Nanobody binder to a cellulose-binding domain from Actinoplanes sp. KI2

Target, cellulose-binding domain-containing protein (possibly one domain of it): DVFFDDGDVPPTSCRVTYRVNTVAAAGGFGVTMSITNTGSTPIPAWKLRFVFANGQRITDFWGSIVAQDGARVTMTNAPWNAAIGPGQTLSSIGFNAARSGRNKRPAAFSVNTTACRAGKRSDEGS
Starting binder, a nanobody: DVQLVESGGGVVQPGGSLRLSCVASGYTFSDYINGWYRQAPGKEREKVAHIESYDFTYYADSAKGRFTISRDESKNTVYLQMNSLRPEDTAAYYCRAFVPGGWLDYWGQGTLVTVSS

Structure prediction before any mutation:
Amino acid sequence: DVFFDDGDVPPTSCRVTYRVNTVAAAGGFGVTMSITNTGSTPIPAWKLRFVFANGQRITDFWGSIVAQDGARVTMTNAPWNAAIGPGQTLSSIGFNAARSGRNKRPAAFSVNTTACRAGKRSDEGS
Amino acid sequence: DVQLVESGGGVVQPGGSLRLSCVASGYTFSDYINGWYRQAPGKEREKVAHIESYDFTYYADSAKGRFTISRDESKNTVYLQMNSLRPEDTAAYYCRAFVPGGWLDYWGQGTLVTVSS
């Protein structure tokens, strides 16, 4: 729960990838995600949190239980994918969502109480 | 081509049971998430349950403990066993198949469930 800026860069123990897939349905998009434990201790259970920038609304999900309150999203591990060991990547999680215009990527992600480094962005844009 | 055909709806008294079936063609179950959704008159469609790889299941709060989603790959069929039915379960029930990432998304035509005395 303690973070440092740049010269002060916060210690990170996680990396989150967020890949947007454009779907044929008007106003819809899908997101496939991964969480990598970049720290030295296990993550025994995870809640991934982020804030949508443009009023996106999640319509379905997999690999996690999703709750959305306004722009705030919490994705909670499923029973079978709770633990993420050091150096391991959890994939096959994500959601489908609706948008009504712009679809900016969330500015930041956290796992539990730790800010995560954003993973490599694919060629997809918003 | 993915096609989904629901059956098994009908009229049942409160406390009764129904088993819905959704026969699927044109895809491999391991590639898709299968779900059941319902829409009561005048209401928005809502998710009831879904089943993923390794038979991971999700249930809406309204369905937990009463409904069971399952699938049988050998018969290309997805099921929803509905027990302890209540009048508020009255709705058209729809089978859905979609892939992670949302680029393929298919719906059946629906089957009507009416729970009334």

Residues are numbered sequentially along each chain, so binder numbers do not follow an antibody scheme. Nothing here has been tested at the bench: the structures and the effects on binding are both output from a structure prediction model.

In the starting model, the nanobody sits on a target strand carrying Asp60, Phe61 and Trp62, and on nearby loops with Gly63, Ala78, Pro79 and Trp80. Three binder residues address the acidic target Asp60: framework Tyr37 by a hydrogen bond, and framework Lys47 and CDR3 Arg96 by salt bridges. Binder Ile33 (CDR1), Glu52 (CDR2), and Phe98 and Pro100 (CDR3) lie against target Trp62; Phe98 also touches Asp60, and Glu52 hydrogen-bonds to the backbone of Gly63. In CDR2, His50 and Tyr58 rest on target Phe61, while Phe56 covers Ala78, Pro79 and Trp80.

The first candidate carries two replacements, tyrosine 58 to leucine in CDR2 and valine 99 to threonine in CDR3. Tyr58 touches target Phe61; Val99 has no lasting contact with the target. Computed binding goes up, and both replacements are carried forward in the new running best. The pose shifts, and Leu58 now sits against target Ile65, Ala78 and Trp80, while Thr99 makes only slight contact with Asn96. A greasy, non-aromatic side chain probably suits this apolar patch, though the pair does not show which replacement matters.

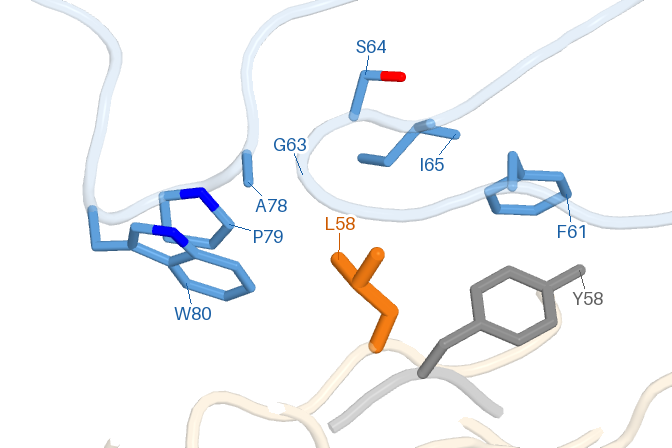
Tyrosine 58 to leucine, with the old side chain gray, the new one orange and target residues, including Ile65, Ala78 and Trp80, in blue. Only one of the repeated predictions is pictured each time, with dashes for its possible hydrogen bonds; only those that persist from model to model count as bonds in the text.

The next candidate changes phenylalanine 56 to methionine, also in CDR2. In the running best, Phe56 rests on target Trp80. The replacement is predicted to be helpful, and Met56 joins the running best. It covers the same tryptophan as before, so the contacts do not explain the gain.

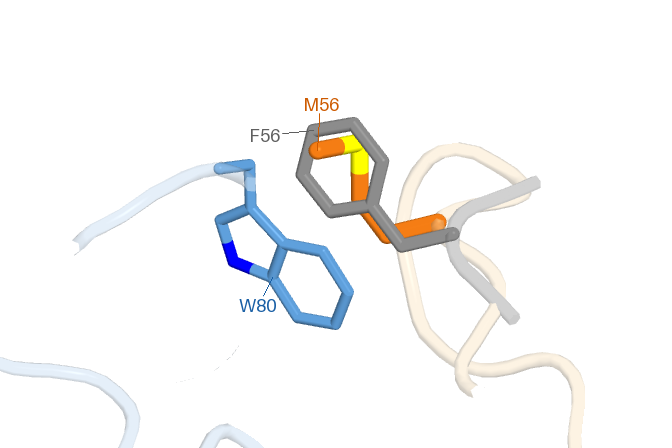
Phenylalanine 56 to methionine, beside target Trp80.

Another candidate puts back both starting CDR2 residues, methionine 56 to phenylalanine and leucine 58 to tyrosine, while keeping Thr99. Met56 lies on target Trp80, and Leu58 on Ile65, Ala78 and Trp80. This one comes out far behind in the prediction, and the running best stands. The model finds no binding arrangement it can trust, so there are no new contacts to read. Two aromatic rings may be too bulky here, but the pair cannot be separated.

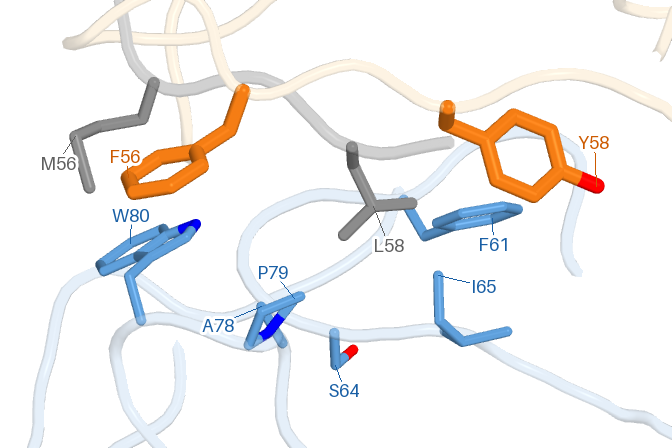
Methionine 56 to phenylalanine and leucine 58 to tyrosine, near target Phe61, Ile65, Ala78 and Trp80.

Position 58 is then tested alone, leucine to valine. Leu58 is the residue lying across target Ile65, Ala78 and Trp80. Valine is predicted to be severely harmful, and leucine stays. Again the model offers no reliable pose. Valine is just as greasy but shorter, so it probably fills this patch less well.

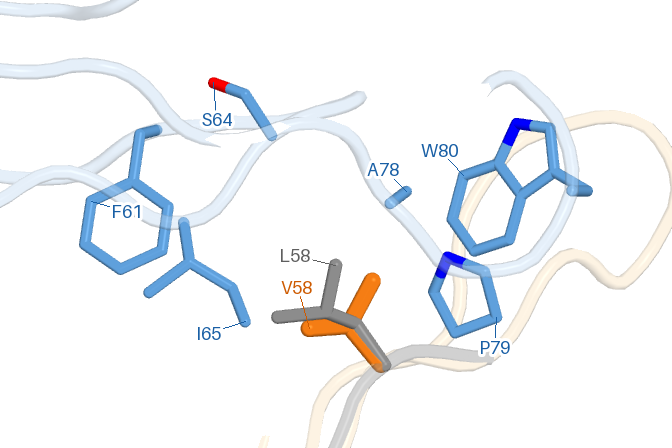
Leucine 58 to valine, laid onto the earlier design's pose, near target Ile65, Ala78 and Trp80.

In CDR3, a candidate changes arginine 96 to serine. Arg96 forms a salt bridge with target Asp60, lies against it, and hydrogen-bonds to the backbone of Thr59. Serine underperforms in silico, by a clear but not extreme margin, and is dropped. Ser96 has no lasting contact with the target. Binder Gly101 gains a backbone hydrogen bond to target Asn21, while Thr99 loses its own to Asn96. The likely reason is the lost positive charge opposite an acidic residue.

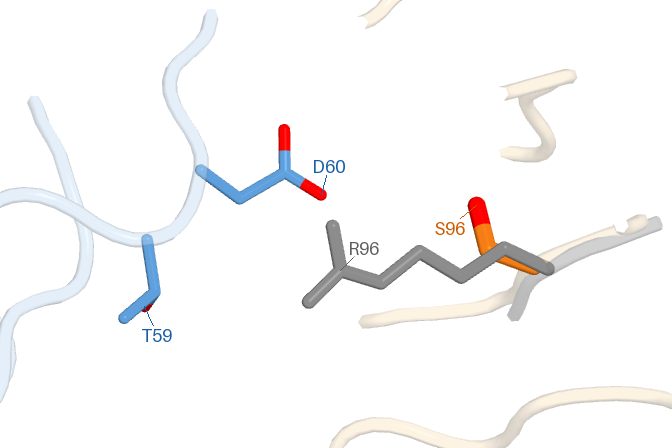
Arginine 96 to serine, near target Thr59 and Asp60.

Phenylalanine 98 to alanine comes next, in the same loop. Phe98 lies against target Asp60 and Trp62. Computed binding goes down sharply, and the running best keeps its phenylalanine. Ala98 only grazes target Asp60 and Asn96. Most of the apolar surface facing Trp62 is gone, which probably accounts for the drop.

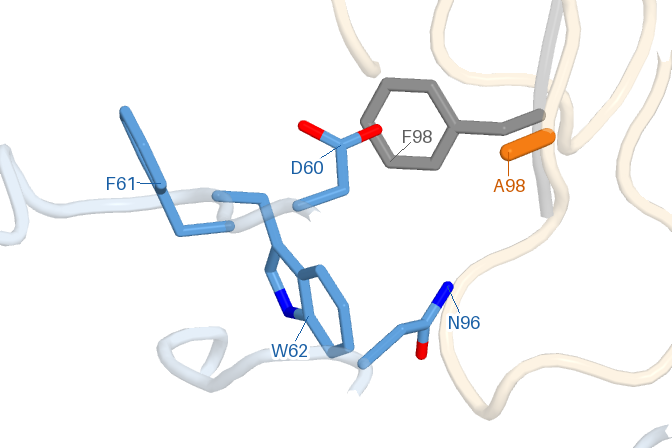
Phenylalanine 98 to alanine, near target Asp60, Phe61, Trp62 and Asn96.

The same position is also tried as isoleucine, in place of the phenylalanine that covers target Asp60 and Trp62. This candidate, too, falls far behind in the prediction and is set aside. Ile98 makes only faint contact with Asp60, Trp62 and Asn96; binder Leu58 loses Ala78, and Thr99 loses its backbone hydrogen bond to Asn96. Isoleucine is greasy but not aromatic, so a flat ring seems to be what suits Trp62.

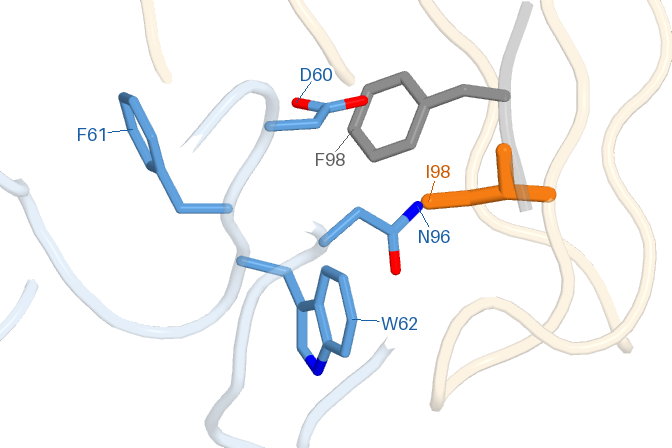
Phenylalanine 98 to isoleucine, near target Asp60, Phe61, Trp62 and Asn96.

Further along CDR3, glycine 102 is replaced by serine. Gly102 has a backbone hydrogen bond to target Asn96. The replacement is predicted to be very harmful, and the glycine stays. Yet Ser102 keeps that same backbone bond, and binder Leu58 even gains contact with target Phe61. The contacts do not explain the result.

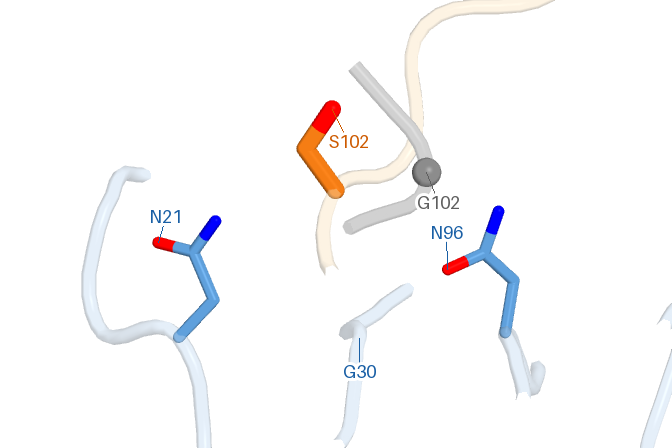
Glycine 102 to serine, near target Asn21, Gly30 and Asn96.

A double candidate follows: arginine 96 to histidine and glycine 102 to threonine. Arg96 holds target Asp60 and the Thr59 backbone, and Gly102 bonds to Asn96 through its backbone. Together they underperform in silico by a wide margin, and neither is kept. No dependable pose emerges. Histidine is mostly uncharged at neutral pH, so a weaker pull on Asp60 may contribute, but the two effects cannot be told apart.

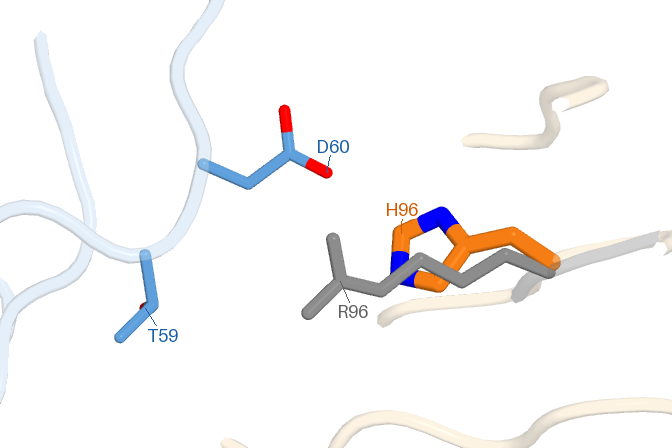
Arginine 96 to histidine, laid onto the earlier design's pose, near target Thr59 and Asp60.

Another pair joins aspartate 55 to asparagine in CDR2 with glycine 101 to asparagine in CDR3. Asp55 has no lasting target contact; Gly101 has a backbone hydrogen bond to target Asn96. The candidate comes out behind in the prediction, though not drastically, and the running best is unchanged. The pose shifts: Asn55 still touches nothing steadily, and the backbone of Asn101 now bonds to target Arg19. Binder Glu44 gains a salt bridge with target Arg57, and His50 gains hydrogen bonds to Asp60 and the Phe61 backbone. Against that, Leu58 loses Ile65 and Ala78, and Arg96 no longer lies against Asp60. The lost apolar contacts may outweigh the new polar ones.

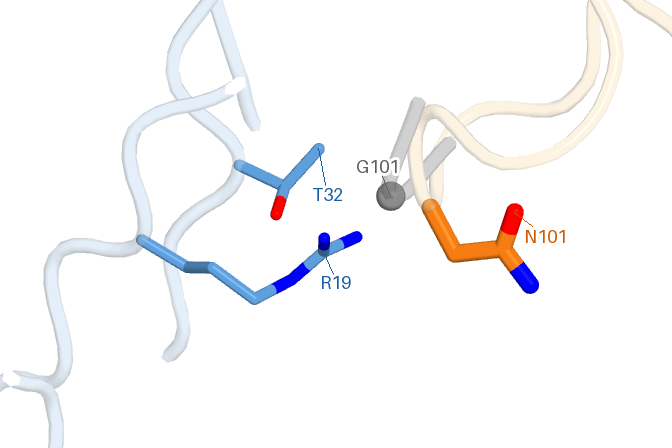
Glycine 101 to asparagine, with the old binder laid onto the new pose, near target Arg19 and Thr32.

Glycine 101, which bonds to target Asn96 through its backbone, is next changed to phenylalanine alone. Computed binding drops a long way, and glycine is retained. Phe101 has only a passing contact with target Thr32, and the backbone hydrogen bonds from binder residues 99, 101 and 102 to Asn96 all disappear. A large side chain probably does not fit where glycine lets the loop come close.

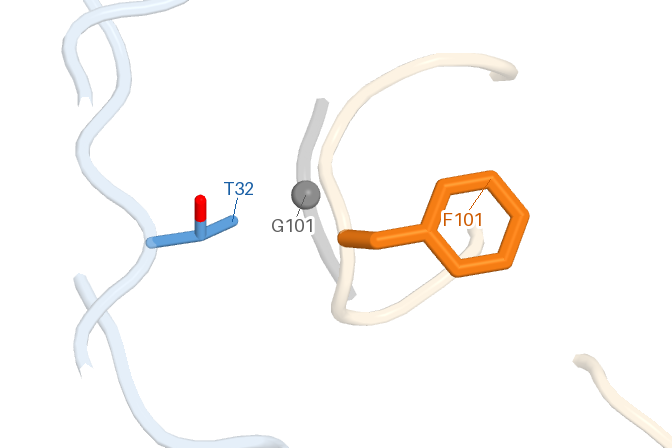
Glycine 101 to phenylalanine, with the old binder laid onto the new pose, near target Thr32.

Both glycines change in the next candidate, glycine 101 to valine and glycine 102 to proline. Each has a backbone hydrogen bond to target Asn96. The pair is predicted to be strongly harmful and goes no further. The model gives no trustworthy pose. Proline has no backbone NH and both residues are stiffer than glycine, which may hinder the loop.

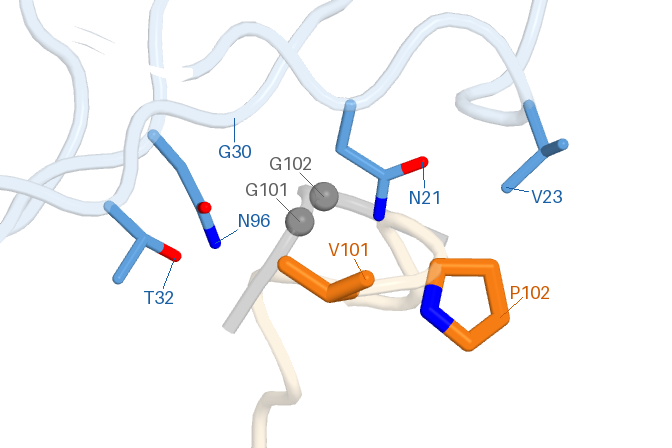
Glycine 101 to valine and glycine 102 to proline, laid onto the earlier design's pose, near target Asn21, Val23, Gly30, Thr32 and Asn96.

Attention returns to phenylalanine 98, which covers target Asp60 and Trp62, now replaced by arginine. The candidate underperforms in silico, plainly but less severely than alanine or isoleucine did, and phenylalanine remains. Arg98 forms a salt bridge with Asp60, lies against it, and hydrogen-bonds to Asn96 and the Phe61 backbone. Even so, the contact with Trp62 is lost, and these polar gains apparently do not repay it.

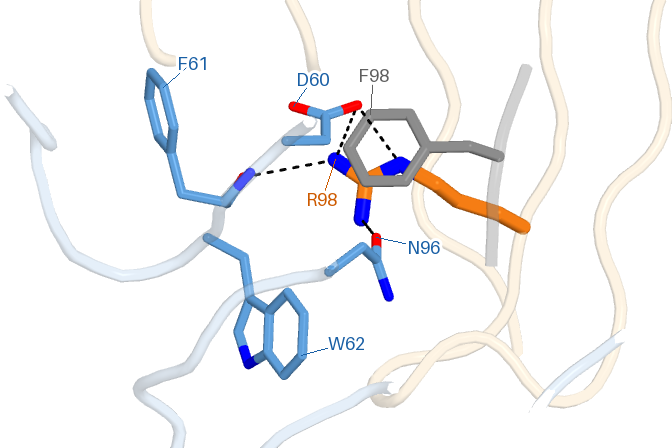
Phenylalanine 98 to arginine, near target Asp60, Phe61, Trp62 and Asn96.

The glycine pair is tried once more, as glycine 101 to glutamine and glycine 102 to alanine, at the two backbone bonds to target Asn96. It lands far behind in the prediction, and both glycines stay. The pose shifts, neither new residue holds the target, and binder Leu58 loses Ala78 while Arg96 and Phe98 lose their contact with Asp60. Added side chains probably disturb the close approach of this loop.

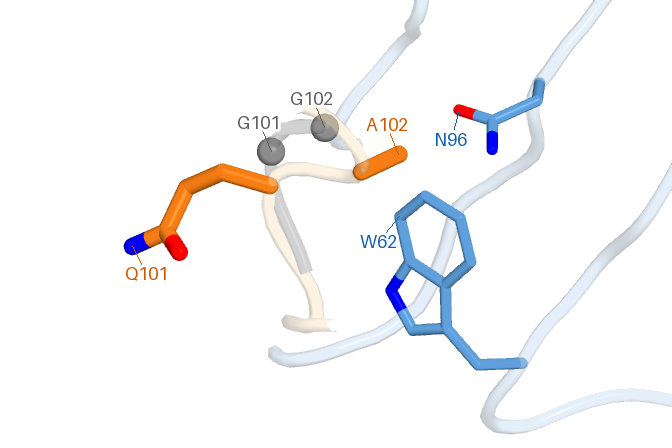
Glycine 101 to glutamine and glycine 102 to alanine, with the old binder laid onto the new pose, near target Trp62 and Asn96.

Proline 100 to isoleucine is combined with glycine 102 to asparagine. Pro100 rests on target Trp62, and Gly102 bonds to Asn96 through its backbone. Computed binding falls steeply, and the running best holds. With no reliable pose, the contacts give no reason, and the two replacements cannot be judged separately.

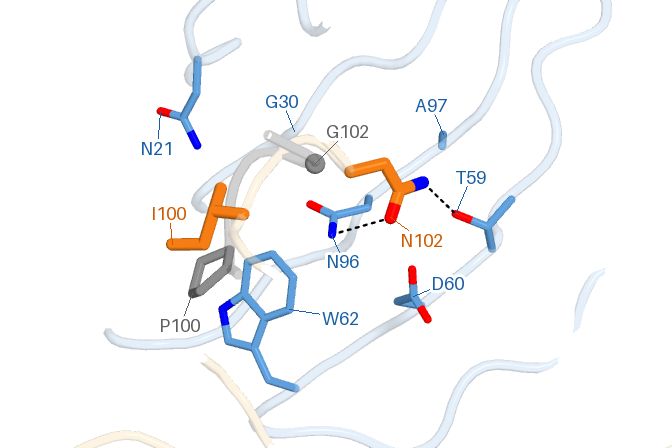
Proline 100 to isoleucine and glycine 102 to asparagine, near target Asp60, Trp62 and Asn96.

Arginine 96, with its salt bridge to target Asp60 and its hydrogen bond to the Thr59 backbone, is now replaced by lysine. The candidate comes out ahead in the prediction, and Lys96 enters the running best. It keeps the salt bridge but gives up the other contacts. Retained charge can explain why lysine is tolerated, but not why it surpasses arginine.

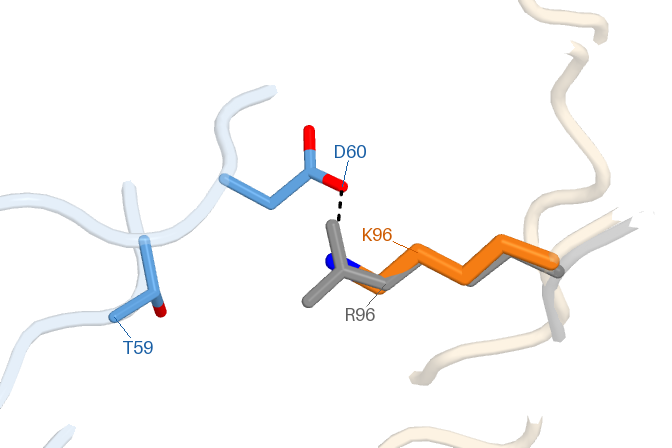
Arginine 96 to lysine, near target Thr59 and Asp60.

This last running best is the overall best, predicted to bind far better than the start. It carries leucine 58, threonine 99, methionine 56 and lysine 96.

Final binder: DVQLVESGGGVVQPGGSLRLSCVASGYTFSDYINGWYRQAPGKEREKVAHIESYDMTLYADSAKGRFTISRDESKNTVYLQMNSLRPEDTAAYYCKAFTPGGWLDYWGQGTLVTVSS

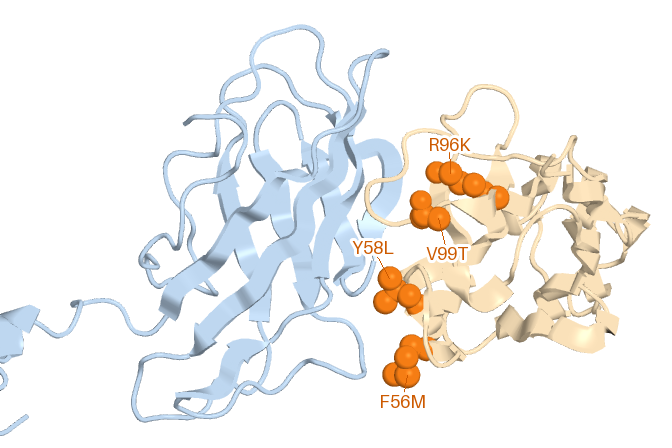
The whole final complex, target pale blue and binder pale orange, with the side chains that differ from the start as orange spheres.

What this target wants, as far as the predictions favor anything, is positive charge at Asp60 and well-fitted apolar surface around it. At binder position 96, lysine is preferred to arginine and both to serine; histidine was seen only alongside another change. Framework Lys47 and Tyr37 also hold Asp60 in the final model, and neither was varied. Position 98 favors phenylalanine against Trp62: alanine, isoleucine and arginine all fare worse, so neither grease nor charge alone is enough.

In CDR2, the predictions favor leucine at 58, over Phe61, Ile65, Ala78 and Trp80, and methionine at 56, on Trp80. Valine at 58 is best avoided; tyrosine there was only tested together with other changes. Glycine is favored at 101 and 102, near Asn96. Phenylalanine at 101 and serine at 102 each do badly alone, and every other replacement there also loses, though always in a pair. Proline 100 is best left on Trp62, with the caution that it was never changed alone. The value of threonine 99 and the role of position 55 remain open.